Designing a nanobody against an ArnR1-like winged helix-turn-helix domain

How do you cover an oily patch of protein surface while satisfying the polar groups scattered through it? That is the problem at this largely helical site, where leucine, valine and aromatic rings sit among arginines and tyrosine hydroxyls. Our target is an ArnR1-like winged helix-turn-helix domain-containing protein from the TACK group, and our binder is a nanobody.

Here is the target: MVDAMERRTRYDIYSDILETILRKGVSGITRISYGANLPVDRAKRAVAFLAERCLVKEEEYGGTRGYRLTARGGEFLQALKTVKKYLDSGLEE

And here is the starting nanobody: DVQLQASGGGSVQAGGSLRLSCVASQNIRSFHFMGWYRQVPGSQRERVALIIGDIALYAGSVEGRFTISRDNAKNSIYLQMNNLKPEDSAVYYCRALGDRSYWGQGTQVTVSS

A model of the two together, with the target as the first chain:
């Protein structure tokens, strides 16, 4: 049964992925899945979204695929951190 | 003071399309983000779509059907809503985060089956 506890927003998921790559360096899907606490399928879709927008870049690293944070990805991570309190707090009049 | 004017709501049959517009009284490049929210009477306002810089993010229930866009020259954002469903019926509000949060007046969207 699904608990009524808060699920992460899509913005939280992207932030967690980008933070994982920033902290750990070039990361494959398994490391991203573990670091962002996501099932592999969801991690793949989220990484595809980020790569499509040049926020991460695929790199071959020792015969395996990994992803590194781009400069644009770093800027986006900072933007998410800046606005996160307003998105979570539900700033209303 | 910032003013946001939302428009484009109306009645449409399921499967139809509508395009919402939100015009700001100042340069929208100065906002940290803009977005669209919706509210059904008796429920909390929910985030539908958000644009931060040039990155669009969507609620799962509308992804693939709705597209947020911005036109900096017209100080406007838009929400193209395709393949509308009865559960999309709500009052839609635009939001901009500047020095504080600004909200437009709502525009009603009604989708009949």
């Amino acid at each position: 049964m699904v608990d009524a506890m808060e699920r992460r927003t899509r913005y939280d998921i992207y932030s967690d992925i980008l933070e994982t790559i920033l902290r750990k360096g070039v990361s494959g899907i398994t490391r991203i899945s573990y670091g962002a606490n996501l099932p592999v399928d969801r991690a793949k879709r989220a990484v595809a979204f980020l790569a499509e927008r040049c926020l991460v870049k695929e790199e071959e690293y020792g015969g395996t695929r990994g992803y590194r944070l781009t400069a644009r990805g770093g800027e986006f991570l900072q933007a998410l951190k800046t606005v996160k309190k307003y998105l979570d707090s539900g700033l209303e009049e | 003071d910032v003013q946001l004017q939302a428009s484009g709501g109306g009645s449409v049959q399921a499967g139809g399309s509508l395009r919402l517009s939100c015009v700001a009284s100042q340069n929208i490049r100065s906002f940290h983000f803009m977005g669209w929210y919706r509210q059904v009477p008796g429920s909390q306002r929910e985030r539908v779509a958000l644009i931060i810089g040039d990155i669009a993010l969507y609620a799962g229930s509308v992804e693939g059907r709705f597209t947020i866009s911005r036109d900096n020259a017209k100080n406007s954002i838009y929400l193209q809503m395709n393949n509308l469903k009865p559960e999309d019926s709500a009052v839609y509000y635009c939001r901009a985060l500047g020095d504080r949060s600004y909200w437009g007046q709502g525009t009603q969207v009604t989708v009949s089956s």

Numbering runs sequentially along each chain, without an antibody scheme. Every structure and every verdict on binding comes from computation, and none from measurement.

At the outset, the binder's CDR1 residues His32 and Phe33 rest on target Val83, and its CDR2 covers target Tyr11, Tyr14, Phe49 and Phe76. Binder Asp54 and Glu63 form salt bridges with target Arg72 and Arg10, respectively. Each step alters the parent sequence, meaning the best nanobody so far.

Step 1. The modeled complex suggests that Leu57Asn greatly loosens binding. In the parent sequence, this CDR2 leucine lies against target Tyr11, Tyr14 and Phe49. With asparagine, no reliable pose emerges. Presumably this arrangement depends on hydrocarbon contact with those rings, which a polar amide supplies poorly. We keep the leucine.

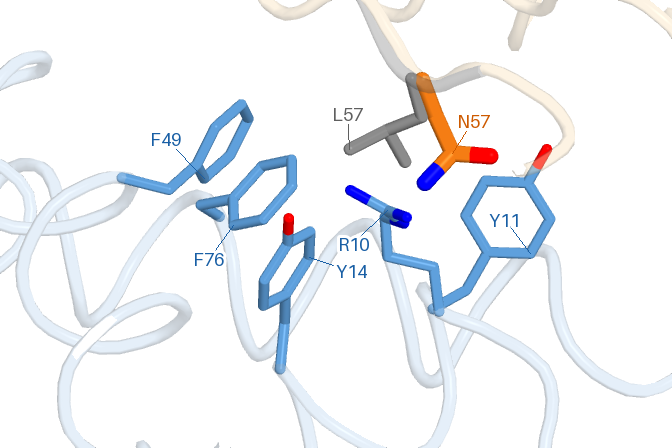
Leu57Asn laid onto the parent's pose near target Tyr11, Tyr14 and Phe49, with the old side chain gray, the new one orange and target residues blue. Each close-up shows one of several predicted models, with close polar atoms joined by dashes; the description keeps to bonds found in a majority of the models.

Step 2. The predicted effect of Asp54Trp on binding is strongly detrimental. This CDR2 aspartate pairs with target Arg72, whereas tryptophan is bulky and uncharged. The variant cannot be placed with confidence, so lost charge and added bulk both remain suspects.

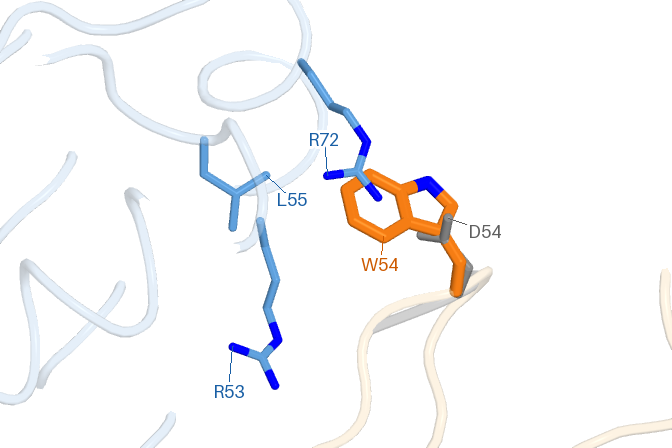
Asp54Trp laid onto the parent's pose, with target Arg53, Leu55 and Arg72.

Step 3. For Leu57Val, the prediction is highly unfavorable, with no dependable pose. Valine is still hydrophobic, but it is shorter and branches next to the backbone. Reaching target Tyr11, Tyr14 and Phe49 in this parent may therefore take leucine's shape as well as its oiliness.

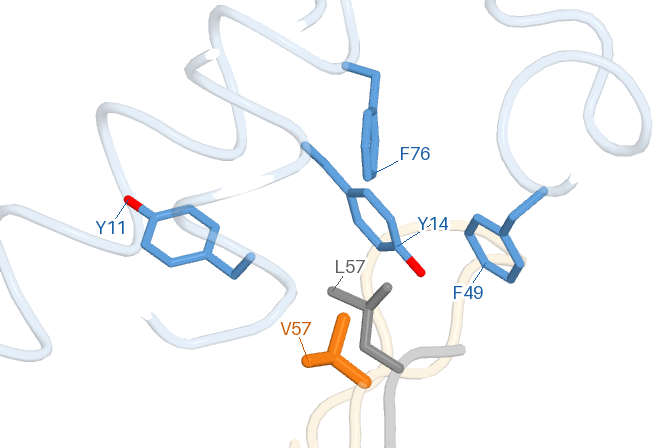
Leu57Val with target Tyr11, Tyr14, Phe49 and Phe76.

Step 4. All told, the Asp54Glu/Ser101Asp variant is expected to bind much more weakly, and its placement is uncertain. Glutamate keeps the charge that pairs with target Arg72 but holds it farther out. Aspartate adds a charge in CDR3, where serine has no consistent target contact. Either could be responsible.

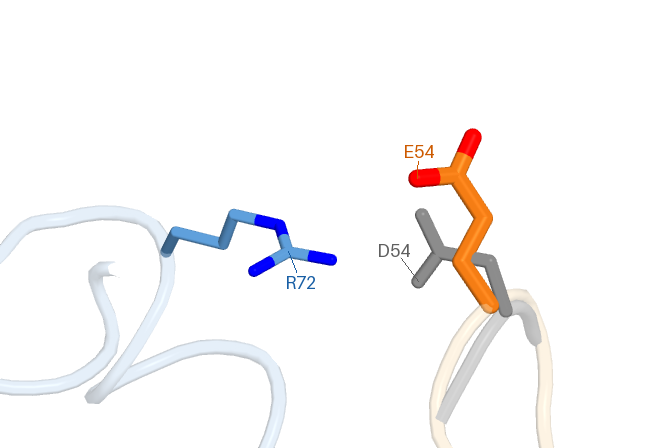
Asp54Glu laid onto the parent's pose, with target Arg72.

Step 5. Set against the parent sequence, Phe33Val/Leu57Lys is predicted to bind far less well. One change shrinks the CDR1 ring that covers target Val83 and Leu87, and the other brings a charge to the aromatic patch around target Tyr11. Both plausibly erode hydrophobic packing, and no convincing pose results.

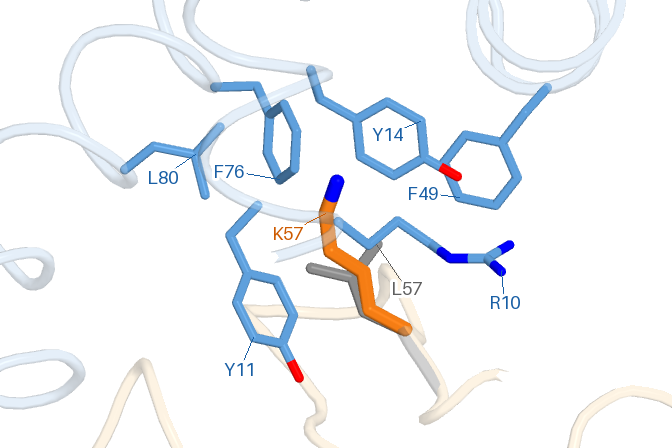
Leu57Lys laid onto the parent's pose, with target residues including Arg10, Tyr11, Tyr14 and Phe49.

Step 6. Modeling suggests that Tyr58Gln/Arg95Lys loosens binding sharply, leaving no trustworthy pose. Yet Tyr58, in CDR2, only brushes target Arg10, and Arg95, in CDR3, only grazes target Tyr86 and Gly90. Such light contacts do not explain the loss.

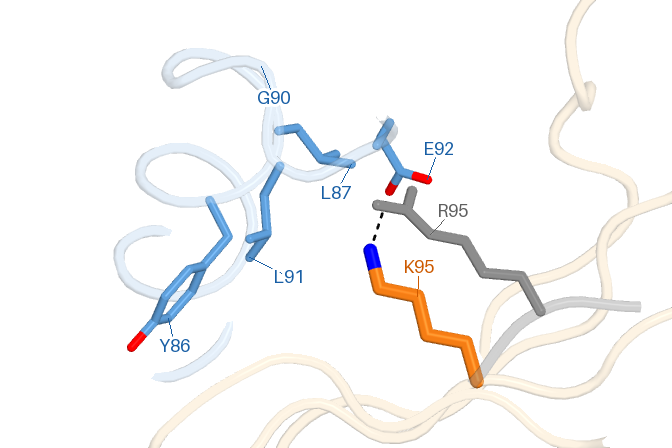
Arg95Lys with target residues including Tyr86, Leu87 and Gly90.

Step 7. The computed effect of Leu97Glu is severely detrimental. This CDR3 leucine sits against target Val83 and Tyr86, and the glutamate variant finds no secure pose. A carboxylate would probably give up water there without gaining a positive partner.

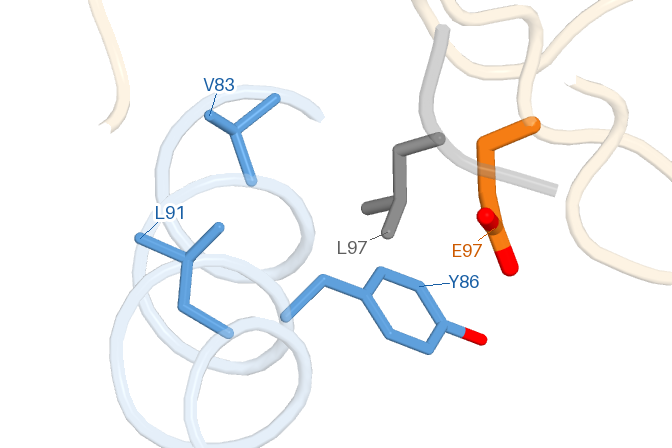
Leu97Glu with target Val83, Tyr86 and Leu91.

Step 8. Ala56Val comes out as very unfavorable in the prediction, again without a reliable pose. The CDR2 alanine makes only glancing contact with target Phe49, so the interface offers little explanation. Perhaps the loop cannot accommodate a branched side chain. Our parent is still the starting sequence.

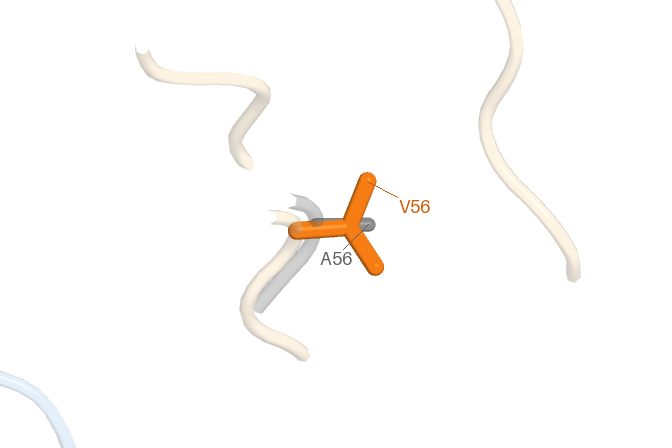
Ala56Val laid onto the parent's pose, with no target residue close enough to draw.

Step 9. Overall, the Ala56Gly/Leu97Gly variant is expected to bind more strongly. Gly56 still grazes target Phe49, while Gly97 trades leucine's packing on target Val83 and Tyr86 for faint contact with Thr82 and Tyr86. The pose shifts. Binder His32 gains packing on target Ala79 and a hydrogen bond to Thr82, and binder Phe33 also reaches Thr82. Target Leu87 loses its packing with Phe33 and its backbone hydrogen bond with binder Arg47. Smaller, more flexible residues may let the nanobody reseat, though we cannot credit either glycine alone. Both go forward.

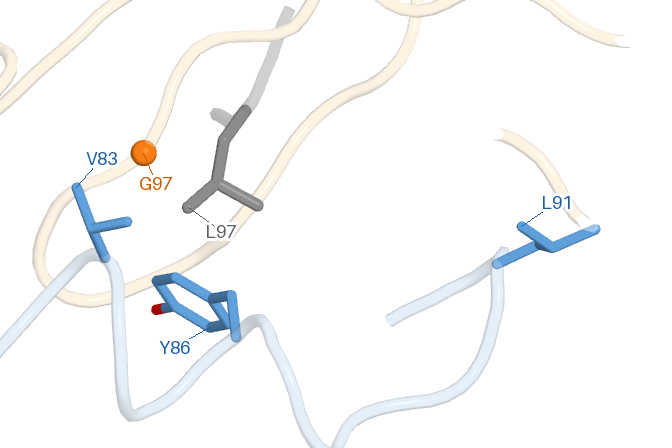
Leu97Gly with target Val83, Tyr86 and Leu91.

Step 10. Beside the new parent sequence, Phe33Trp/Gly56Ala is computed to be far inferior, with no settled pose. Phe33 now fits against target Thr82, Val83 and Tyr86, where a larger ring might be crowded. But restoring the methyl group at binder position 56 could equally disturb CDR2.

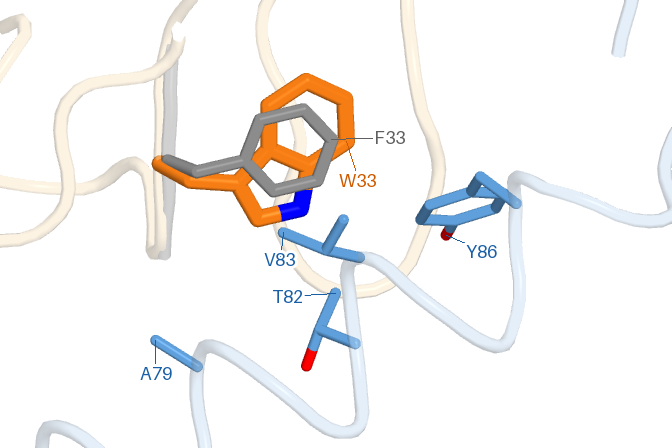
Phe33Trp laid onto the parent's pose, with target Ala79, Thr82, Val83 and Tyr86.

Step 11. The model suggests that Leu57Asn, made in this parent, loosens binding substantially. The leucine now contacts target Phe76 as well as Tyr11, Tyr14 and Phe49, and replacing it leaves no credible pose. This arrangement, too, seems to lean on that packing.

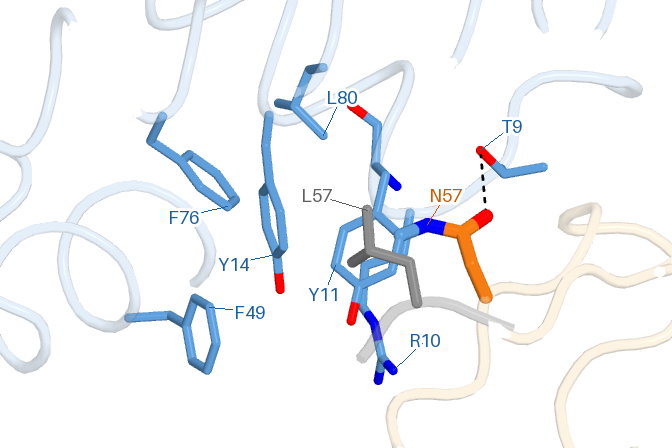
Leu57Asn with target residues including Tyr11, Tyr14, Phe49 and Phe76.

Step 12. The predicted effect of Gly53Met is favorable. This CDR2 glycine has no lasting target contact, whereas methionine lies against target Glu75 and Phe76 and makes a backbone hydrogen bond to Arg72. Its flexible, nonpolar chain likely fills unused space beside the ring. The pose moves again. Binder His32, Leu50 and Ile52 pick up target Tyr86, Leu87 and Val83, respectively, while CDR1 releases target Ala79 and Thr82. Met53 joins the parent sequence.

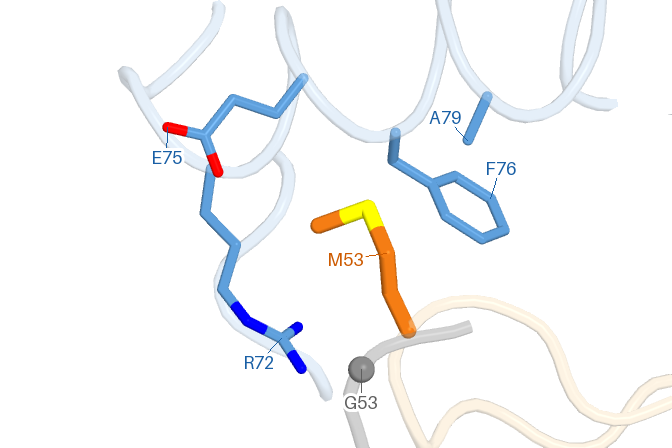
Gly53Met with target Arg72, Glu75, Phe76 and Ala79.

Step 13. For Leu57Asn in this parent, the prediction is favorable. Here the leucine covers only target Tyr14 and Phe49, and asparagine rests on Tyr11 instead. CDR1 recovers its contacts with target Ala79 and Thr82, including the His32 hydrogen bond, while the new contacts of His32, Leu50 and Ile52 disappear. Why does a change that twice fared badly now help? Since step 11, the only difference in sequence is Met53, which may anchor CDR2 well enough to make the leucine dispensable. We carry Asn57 forward.

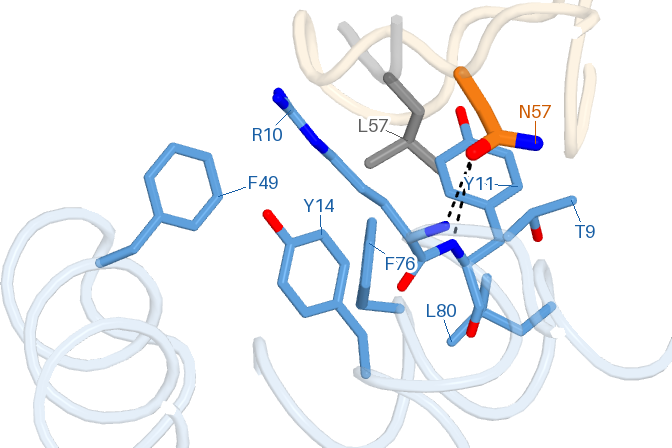
Leu57Asn with target residues including Tyr11, Tyr14, Phe49 and Phe76.

Step 14. All told, the Leu50Gly variant is expected to bind far more weakly. This CDR2 leucine spans target Tyr11 and Val83. Glycine probably leaves a hollow between them, and no firm pose is found.

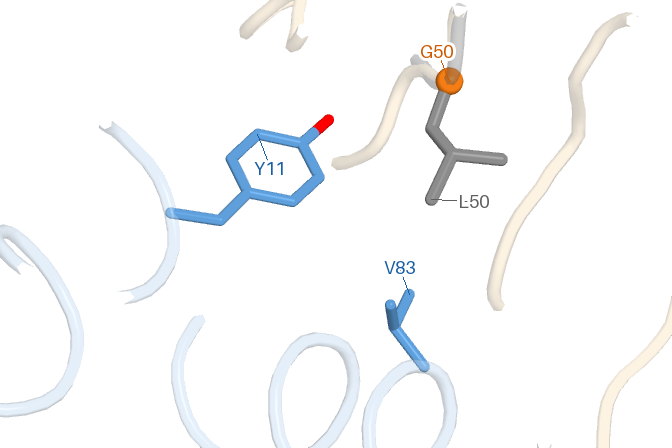
Leu50Gly laid onto the parent's pose, with target Tyr11 and Val83.

Step 15. Compared with the parent sequence, His32Ile/Leu50Gly is predicted to be inferior. Isoleucine keeps the packing on target Ala79 and Thr82 and adds Val83, but cannot form histidine's hydrogen bond to Thr82. Gly50 scarcely reaches target Tyr11. Binder Phe33 swaps target Thr82 for Leu87, and binder Ile52 loses target Ala79 and Leu80. The setback is milder than with Leu50Gly alone, so isoleucine may partly compensate, but we keep neither change.

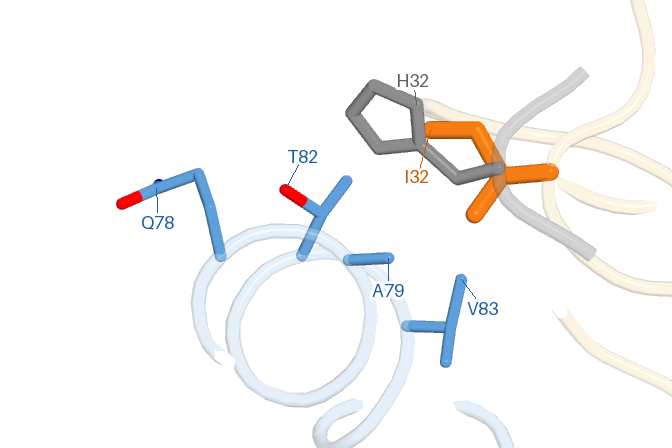
His32Ile with target Gln78, Ala79, Thr82 and Val83.

Step 16. The modeled complex suggests that His32Ile/Gly98Ser loosens binding. Ile32 again gains target Val83 and forfeits the Thr82 hydrogen bond. In CDR3, Gly98 has a backbone hydrogen bond to target Tyr86, whereas serine only skims that region. New contacts, including binder Arg47 bonding to the backbone of target Leu87, apparently fail to compensate. Either change could account for the decline.

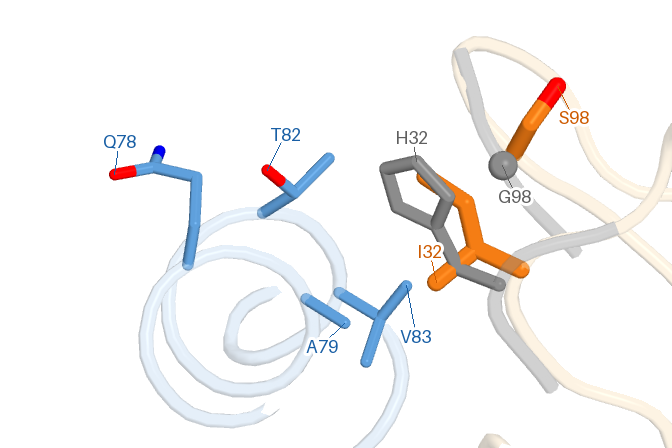
His32Ile/Gly98Ser, shown with target Gln78, Ala79, Thr82 and Val83.

Step 17. The computed effect of Asn57Phe is strongly detrimental. Notice that phenylalanine touches more of the target, adding Arg10, Tyr14 and Phe76 to Tyr11. But binder Ile52 loses its backbone hydrogen bond to target Tyr11 and its packing on Tyr11 and Ala79. The ring seems to dislodge its neighbor, and gains elsewhere, including a salt bridge from binder Arg95 to target Glu92, do not make up for it.

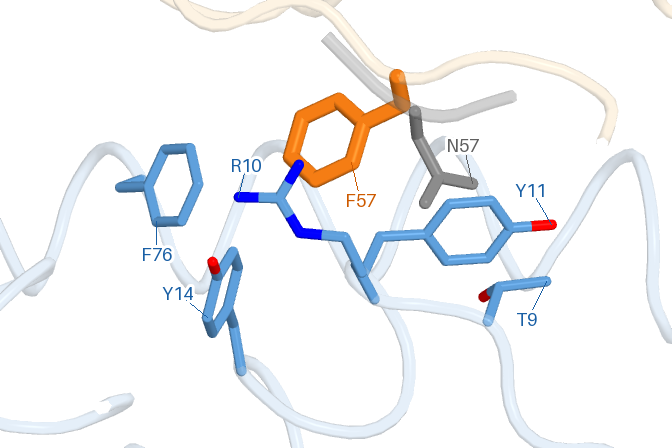
Asn57Phe with target residues including Arg10, Tyr11, Tyr14 and Phe76.

Our best design is therefore the one from step 13, carrying Gly53Met/Ala56Gly/Leu57Asn/Leu97Gly. It is predicted to bind far better than the starting nanobody, and its interface is modeled with confidence.

Here is its sequence: DVQLQASGGGSVQAGGSLRLSCVASQNIRSFHFMGWYRQVPGSQRERVALIIMDIGNYAGSVEGRFTISRDNAKNSIYLQMNNLKPEDSAVYYCRAGGDRSYWGQGTQVTVSS

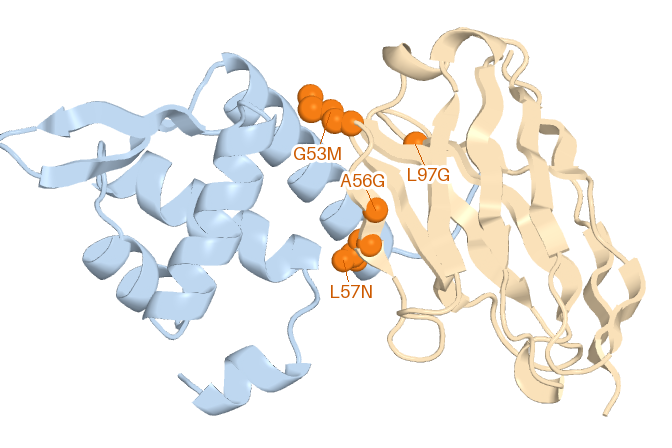
The final complex, with the target pale blue, the binder pale orange and the side chains that differ from the start as orange spheres.

So what does this target want? The predictions favor aliphatic side chains in CDR2: Leu50 across target Tyr11 and Val83, Ile52 and Ile55 around target Phe76, and Met53 against target Arg72, Glu75 and Phe76. The backbones of both isoleucines also hydrogen-bond to target Tyr11.

Alongside that packing, the best model places binder Phe33 on target Thr82, Val83 and Tyr86, with His32 hydrogen-bonding to Thr82. Binder residues 98 to 101 engage target Tyr86 through backbone hydrogen bonds, and binder Glu63 pairs with target Arg10. The predictions also favor glycine at binder positions 56 and 97, tested as a pair. At position 57 they favor leucine before Met53 arrives and asparagine afterward.

They argue against emptying binder position 50 or putting a large ring at 57 and, at least in the starting design, against tryptophan at 54, valine at 56 or 57, and glutamate at 97. Above all, they favor side chains that fit the current pose while leaving their neighbors' contacts intact.